A lone tyrosine is the only aromatic residue in the mostly helical site considered here, on the phosphatase domain of human dual specificity protein phosphatase 10.

Target sequence: ELTPILPFLFLGNEQDAQDLDTMQRLNIGYVINVTTHLPLYHYEKGLFNYKRLPATDSNKQNLRQYFEEAFEFIEEAHQCGKGLLIHCQAGVSRSATIVIAYLMKHTRMTMTDAYKFVKGKRPIISPNLNFMGQLLEFEEDLNN

Starting minibinder, 91 residues: DRIGREFYDEFERILDKFAKMPASDYRKLVRRLRRDRGEIGRYFRRNFSRRQVRILKELVEFLVDDFKDLNKEIEGYLKEIVDFFQDVLSN

Backbone model:
């Protein structure tokens, strides 16, 4: 089941990205797909603006490179009065990492506070160790 | 470097899931550290930058906070690992 993180920002899995009725009810008009392989499930319907951020849930994957373009897409949705769904396969690692990073940048939370905020709303999140390290590096960079 | 690498691989395996491992896994990790502290320290100084070691320490500190109201035994083991990384940074 997808998780509201902010009034305009939703975190989910691959099945949530297929659930057209829920996405429309929540006024979602933007979708970020953080996978190399999952389809853009409703692309042909013209109802959503899609962005693919190709990534695996791997101890070698660099998600840091995607943060700024993800943030810009989220902000675009917000400015247009639409919701944005960010998802990966399970909605627990890749997409969760980007949501945590977004909160750190745009609400000025520490990494710890942003993690706890998202974990409180979606208890199943479990970013891998590499991604948590990248979030701490990002926090350090934001403070400089 | 074999002893240090084996410690790091086990450290990474145990902590990658952040909460799902039994206390015995953390205890075994700390026992490796107590036994071979010097060699493991040398491994980290050779193979990781000071920034990387600081980030590893901060990750373990995050986990200390995450476990502090849930499991005092694991919290204690994680604090020993924090102390170890601080020693690496201090030398």
């Amino acid at each position: 089941e997808l998780t509201p993180i902010l009034p305009f920002l939703f975190l989910g899995n691959e099945q949530d990205a297929q659930d057209l009725d829920t996405m429309q009810r929540l006024n979602i008009g933007y979708v970020i797909n953080v996978t190399t392989h999952l389809p853009l499930y409703h692309y042909e319907k013209g109802l959503f603006n899609y962005k693919r951020l190709p990534a695996t849930d791997s101890n070698k994957q660099n998600l840091r490179q995607y943060f700024e373009e993800a943030f810009e897409f989220i902000e675009e949705a917000h400015q247009c009065g639409k919701g944005l769904l960010i998802h990966c396969q399970a909605g627990v690692s890749r997409s969760a990492t980007i949501v945590i990073a977004y909160l750190m940048k745009h609400t000025r939370m520490t990494m710890t506070d942003a993690y706890k905020f998202v974990k409180g709303k979606r208890p199943i999140i479990s970013p891998n160790l590499n991604f948590m390290g990248q979030l701490l590096e990002f926090e350090e960079d934001l403070n400089n | 470097d074999r002893i240090g690498r084996e410690f790091y691989d086990e450290f990474e395996r145990i902590l990658d899931k952040f909460a799902k491992m039994p206390a015995s896994d953390y205890r075994k990790l700390v026992r490796r550290l107590r036994r071979d502290r010097g060699e493991i320290g040398r491994y980290f100084r050779r193979n990781f930058s000071r920034r990387q070691v600081r980030i590893l320490k901060e990750l373990v500190e995050f986990l200390v906070d995450d476990f502090k109201d849930l499991n005092k035994e694991i919290e204690g083991y994680l604090k020993e690992i924090v102390d170890f990384f601080q020693d690496v940074l201090s030398n």

All structures and changes in binding below come from calculation, not experiment. Each candidate carries swaps in the binder and is compared with the parent sequence, the best design so far. The first parent is the starting design, which has no reliable placement on the target.

## Position 12

What does the charge reversal E12R do in helix 1?

Predicted binding stays equally poor, and the parent sequence stands. Neither version settles into a dependable position, so there are no contacts to compare.

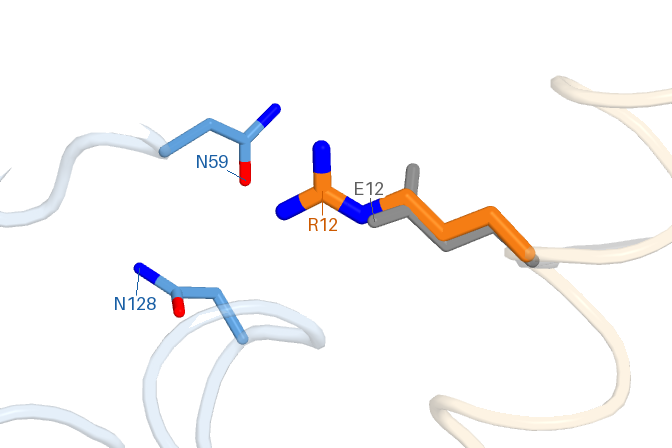
E12R near target N59 and N128, with the old binder laid onto the new pose, the old side chain gray, the new one orange and target residues blue. Throughout, dashed lines are the polar contacts of just the one model drawn; the text counts only contacts that most of the models share.

## Positions 15 and 63

How do L15M in helix 1 and L63Y in helix 3 fare together?

Predicted affinity rises sharply, and both swaps are kept. The binder now has a defined position, with M15 against target L129 and Y63 just grazing target M132. Flexible methionine may fit well around the leucine, but neither swap can be credited alone.

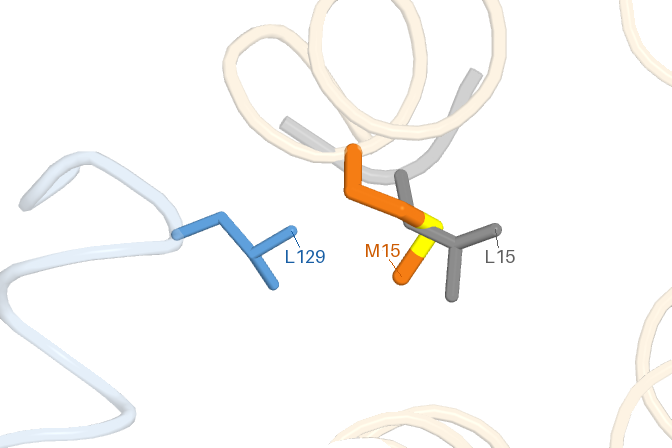
L15M beside target L129.

## Positions 16 and 58

What if two acids become aromatic, through D16W in helix 1 and E58Y in helix 3?

The calculation strongly disfavors this candidate, which can no longer be placed reliably. In the parent sequence, D16 rests on target N128 and hydrogen bonds to the backbone of target L129, while E58 lies near the like-charged target E140. Tryptophan's bulk may outweigh any relief of that repulsion, though the swaps are not separated.

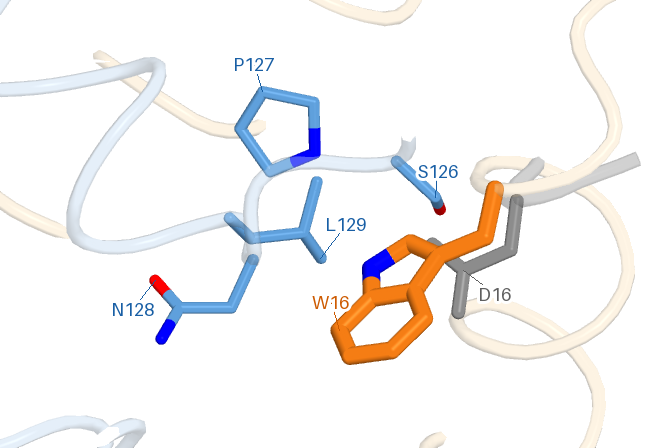
D16W near target S126, P127, N128 and L129, with the old binder laid onto the new pose.

## Position 19

Does A19F, a larger side chain in helix 1, make a difference?

It is predicted to improve binding and joins the parent sequence. Alanine makes no lasting contact, whereas phenylalanine reaches target K119, whose long hydrocarbon stem can support a ring. That gain apparently outweighs the loss of contact between binder L59 and target L129.

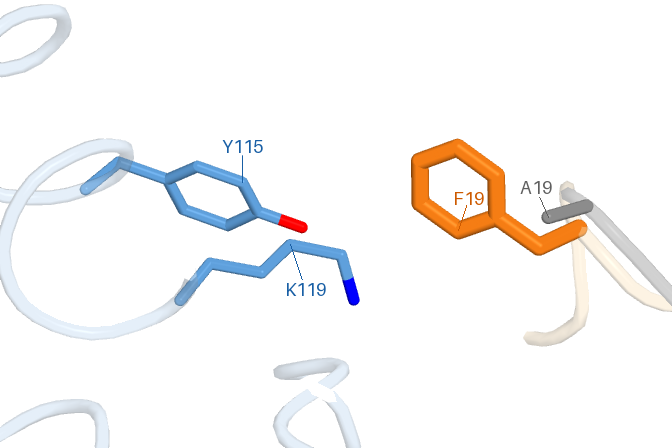
A19F with target Y115 and K119.

## Position 75

What follows from E75A in helix 4?

Predicted affinity falls steeply, so glutamate stays. Binder E75 has no persistent contact with the target, yet its replacement leaves the binder's placement uncertain. The contacts do not explain this; an effect on the binder's own fold is possible.

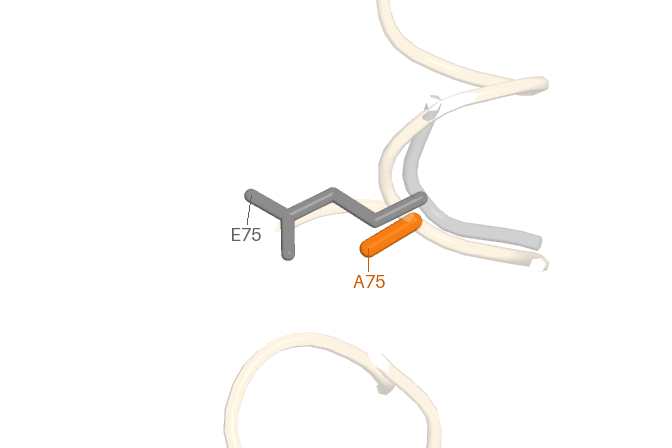
E75A, with no target residue close enough to be drawn.

## Position 59

How does L59I, which only moves a side-chain branch in helix 3, compare?

The calculation favors it, and it is carried forward. Leucine lies against target M132 and L136; isoleucine keeps both and adds target L129. The two side chains are equal in size, so shape probably accounts for the better fit to this hydrophobic patch.

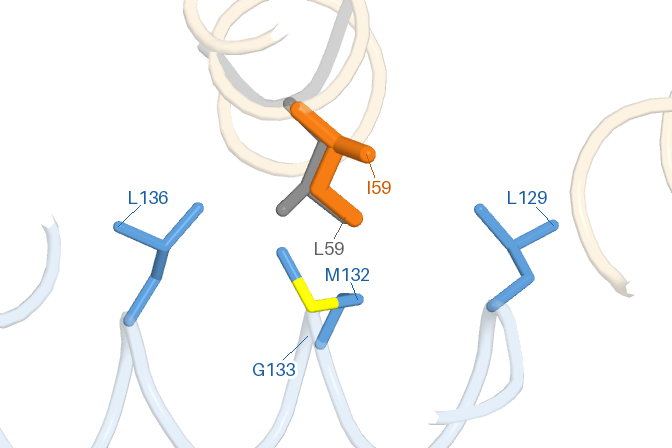
L59I among target L129, M132, G133 and L136.

## Positions 58 and 62

What comes of pairing E58R and F62I in helix 3?

The pair is predicted to impair binding and is dropped. Binder R58 replaces a repulsion near target E140 with a salt bridge to target E139 and packing on L136. However, I62 loses the ring's contact with target T112, and binder D66 lets go of target T112 and K116. These losses may outweigh the improved charge pairing.

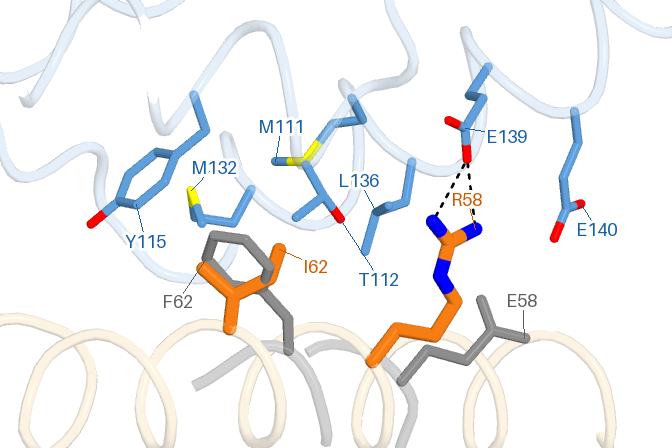
F62I and E58R with target M111, T112, Y115, M132, L136, E139 and E140.

## Positions 16 and 62

And if F62I is paired with D16N instead?

Predicted affinity falls, leaving the parent sequence unchanged. Binder N16 preserves aspartate's hydrogen bonds to target N59 and the L129 backbone but no longer rests on target N128. Binder I62 again misses target T112. Suspicion falls on the shared swap, although this candidate does not isolate it.

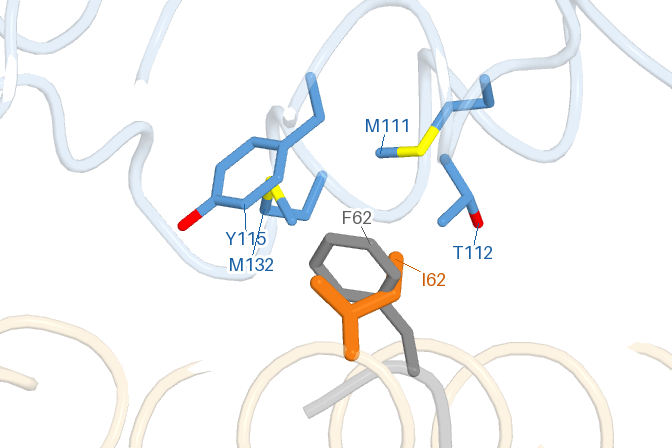
F62I with target M111, T112, Y115 and M132.

## Positions 59 and 67

What is the effect of I59M in helix 3 with F67T in a loop?

This candidate is heavily disfavored by the calculation and has no dependable placement. In the parent sequence, I59 covers target L129, M132 and L136, while F67 lies on target Y115 and K119. Methionine lacks isoleucine's branching and threonine lacks a ring's broad face, so either could undo the packing.

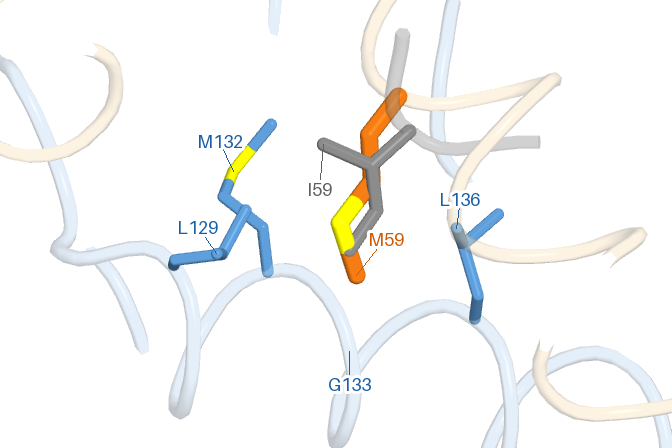
I59M among target L129, M132, G133 and L136.

## Position 18

How does the polar swap F18Q in helix 1 turn out?

It is predicted to impair binding severely and is discarded. Binder F18 has no stable target contact, while Q18 hydrogen bonds to target S126 and the P127 backbone. Meanwhile, binder F11, D16 and F19 lose their packing on target L129, N128 and K119, respectively. Phenylalanine may hold helix 1 in position, a role that new hydrogen bonds would not replace.

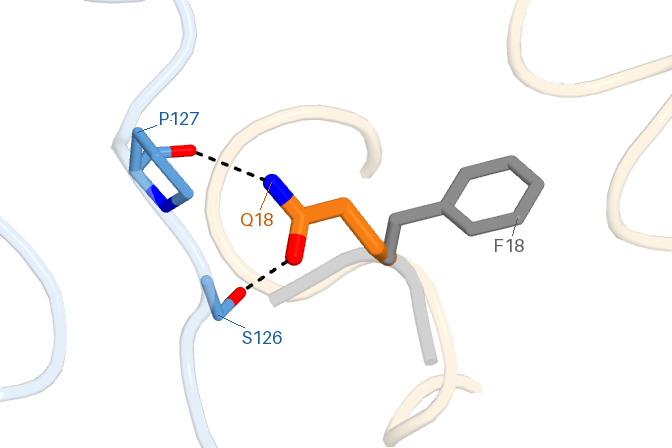
F18Q beside target S126 and P127.

## Positions 11 and 51

What happens with F11W in helix 1 and R51H in helix 3?

Predicted affinity falls a long way, and no trustworthy placement remains. In the parent sequence, F11 touches target L129, and R51 lies along target E137 and forms a salt bridge with E140. Tryptophan may be too large, or the shorter, mostly neutral histidine may serve the acids poorly.

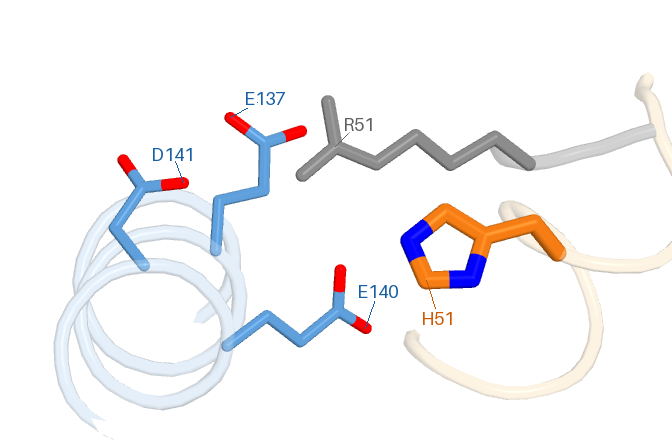
R51H near target E137, E140 and D141.

## Positions 19 and 63

What does replacing two rings, through F19M and Y63V, do?

The calculation disfavors it by a wide margin. Binder M19 still meets target K119, but V63 loses tyrosine's light contact with target Y115, P127 and M132, and binder M15 comes off target L129. The rings may help seat the helices, though their separate shares are unknown.

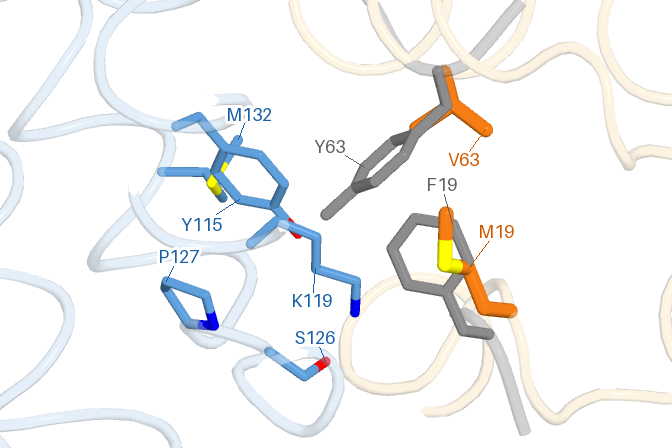
F19M and Y63V with target Y115, K119, S126, P127 and M132.

## Isoleucine at position 62

What does F62I do by itself?

It is predicted to impair binding, so phenylalanine stays. Isoleucine retains target M111, Y115 and M132 but loses T112, and binder F11, E12 and D16 also shed packing contacts. The ring's reach seems to matter, and this swap could account for the setback in both earlier pairs containing it.

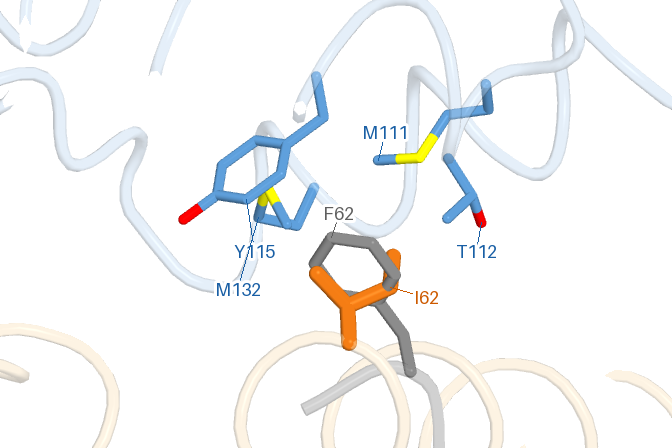
F62I alongside target M111, T112, Y115 and M132.

## Positions 12 and 17

How do E12Q and K17N, which remove opposite charges from helix 1, fare?

Predicted affinity rises slightly, and both enter the parent sequence. Like glutamate, binder Q12 hydrogen bonds to target N59 and lies against N59 and L129. Neither residue at binder position 17 engages the target consistently, so the contacts leave this small gain unexplained.

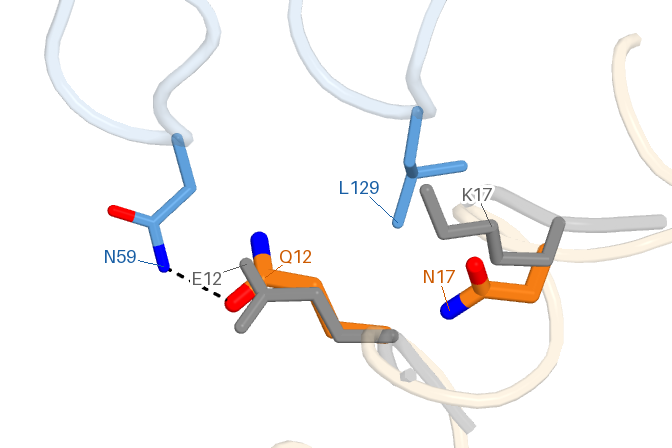
E12Q and K17N with target N59 and L129.

## Position 12 again

What if Q12E restores the acid while binder N17 remains?

The reversal is disfavored by the calculation, and glutamine is retained. Binder E12 still touches target N59 and L129 but here lacks the hydrogen bond to N59. This points to glutamine as the useful half of the previous pair. Glutamate does make that bond in the earlier parent sequence, however, so its loss is at most a partial explanation.

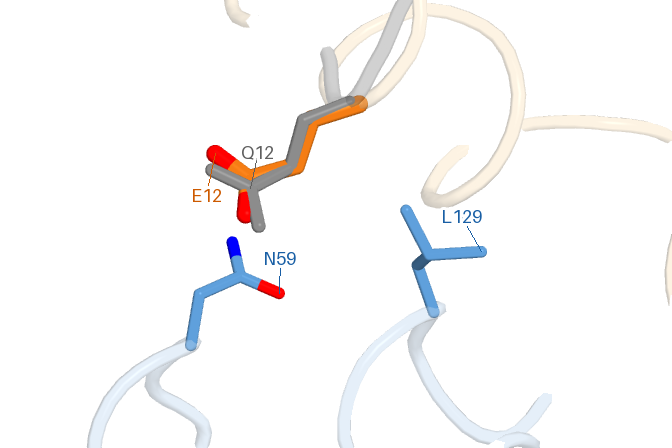
Q12E beside target N59 and L129.

## Positions 51 and 55

Where do R51N and I55H in helix 3 leave the design?

Predicted affinity is essentially unchanged, and the parent sequence stands. Binder N51 gives up arginine's salt bridges to target E140 and D141 and only brushes E140. Binder H55 loses isoleucine's contact with target G133, keeps L136 and E137, and adds a hydrogen bond to E140. The gains and losses may cancel.

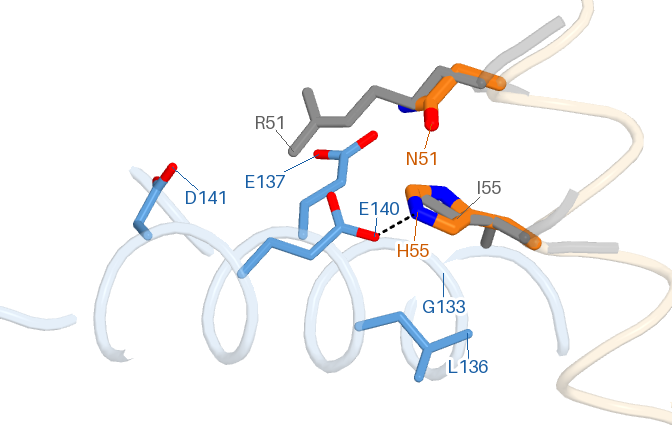
I55H and R51N with target G133, L136, E137, E140 and D141.

## Threonine at position 62

What results from the small, polar swap F62T?

Predicted affinity falls sharply, and the swap is not kept. Phenylalanine spans target M111, T112, Y115 and M132, whereas threonine reaches only Y115. Binder Q12 also loses its hold on target N59. The drop is larger than with isoleucine, suggesting that this position depends on how much hydrophobic surface it covers.

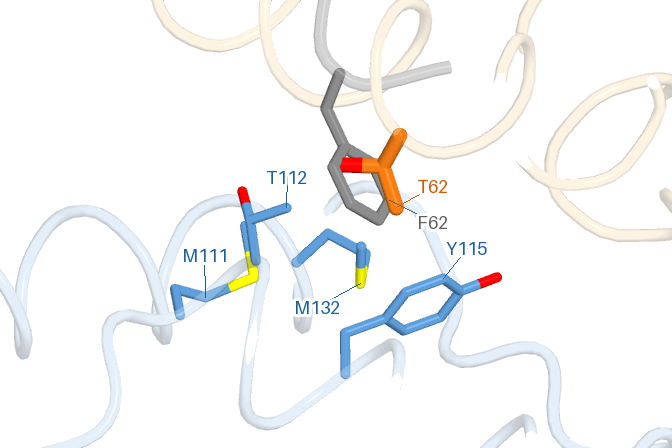
F62T with target M111, T112, Y115 and M132.

## What the target wants

The best design overall carries E12Q, L15M, K17N, A19F, L59I and L63Y, and is predicted to bind far better than the start, with a confidently modelled interface.

Final sequence: DRIGREFYDEFQRIMDNFFKMPASDYRKLVRRLRRDRGEIGRYFRRNFSRRQVRILKEIVEFYVDDFKDLNKEIEGYLKEIVDFFQDVLSN

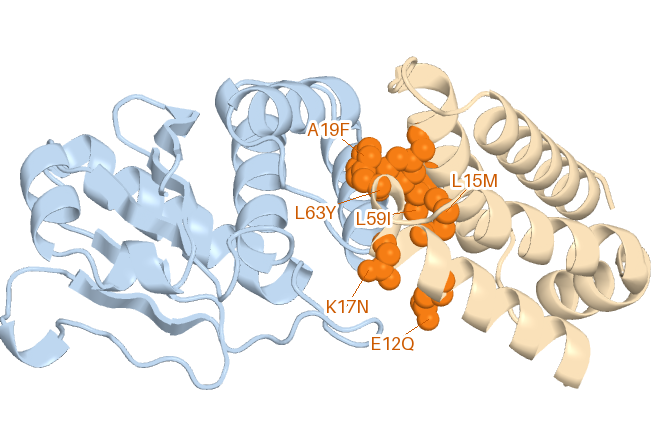
The whole final complex, with the target pale blue, the binder pale orange and side chains that differ from the start as orange spheres.

The predictions favor a closely fitted hydrophobic center. Binder F11, M15, L56 and I59 gather around target L129, and isoleucine is preferred to leucine at binder position 59, where it also meets target M132 and L136. Beside this center, they favor aromatic rings: phenylalanine at binder position 62 to span target M111, T112, Y115 and M132, and at position 19 to reach target K119. Binder F67 adds a ring against target Y115 and K119, though it is never varied alone.

At the edges, the favored design is polar. Glutamine is preferred to glutamate at binder position 12, facing target N59, and binder D16 hydrogen bonds to the target's L129 backbone. Binder R51 and R54 pair with the acidic edge around target E140, although asparagine at binder position 51 with histidine at 55 does about as well.

The predictions argue against shrinking binder F62, and against F18Q and E75A, even though neither F18 nor E75 has a lasting target contact. They also disfavor D16W with E58Y, I59M with F67T, F11W with R51H, and F19M with Y63V, without showing which partner is responsible. Here, a new hydrogen bond or salt bridge appears to be a poor trade for established packing.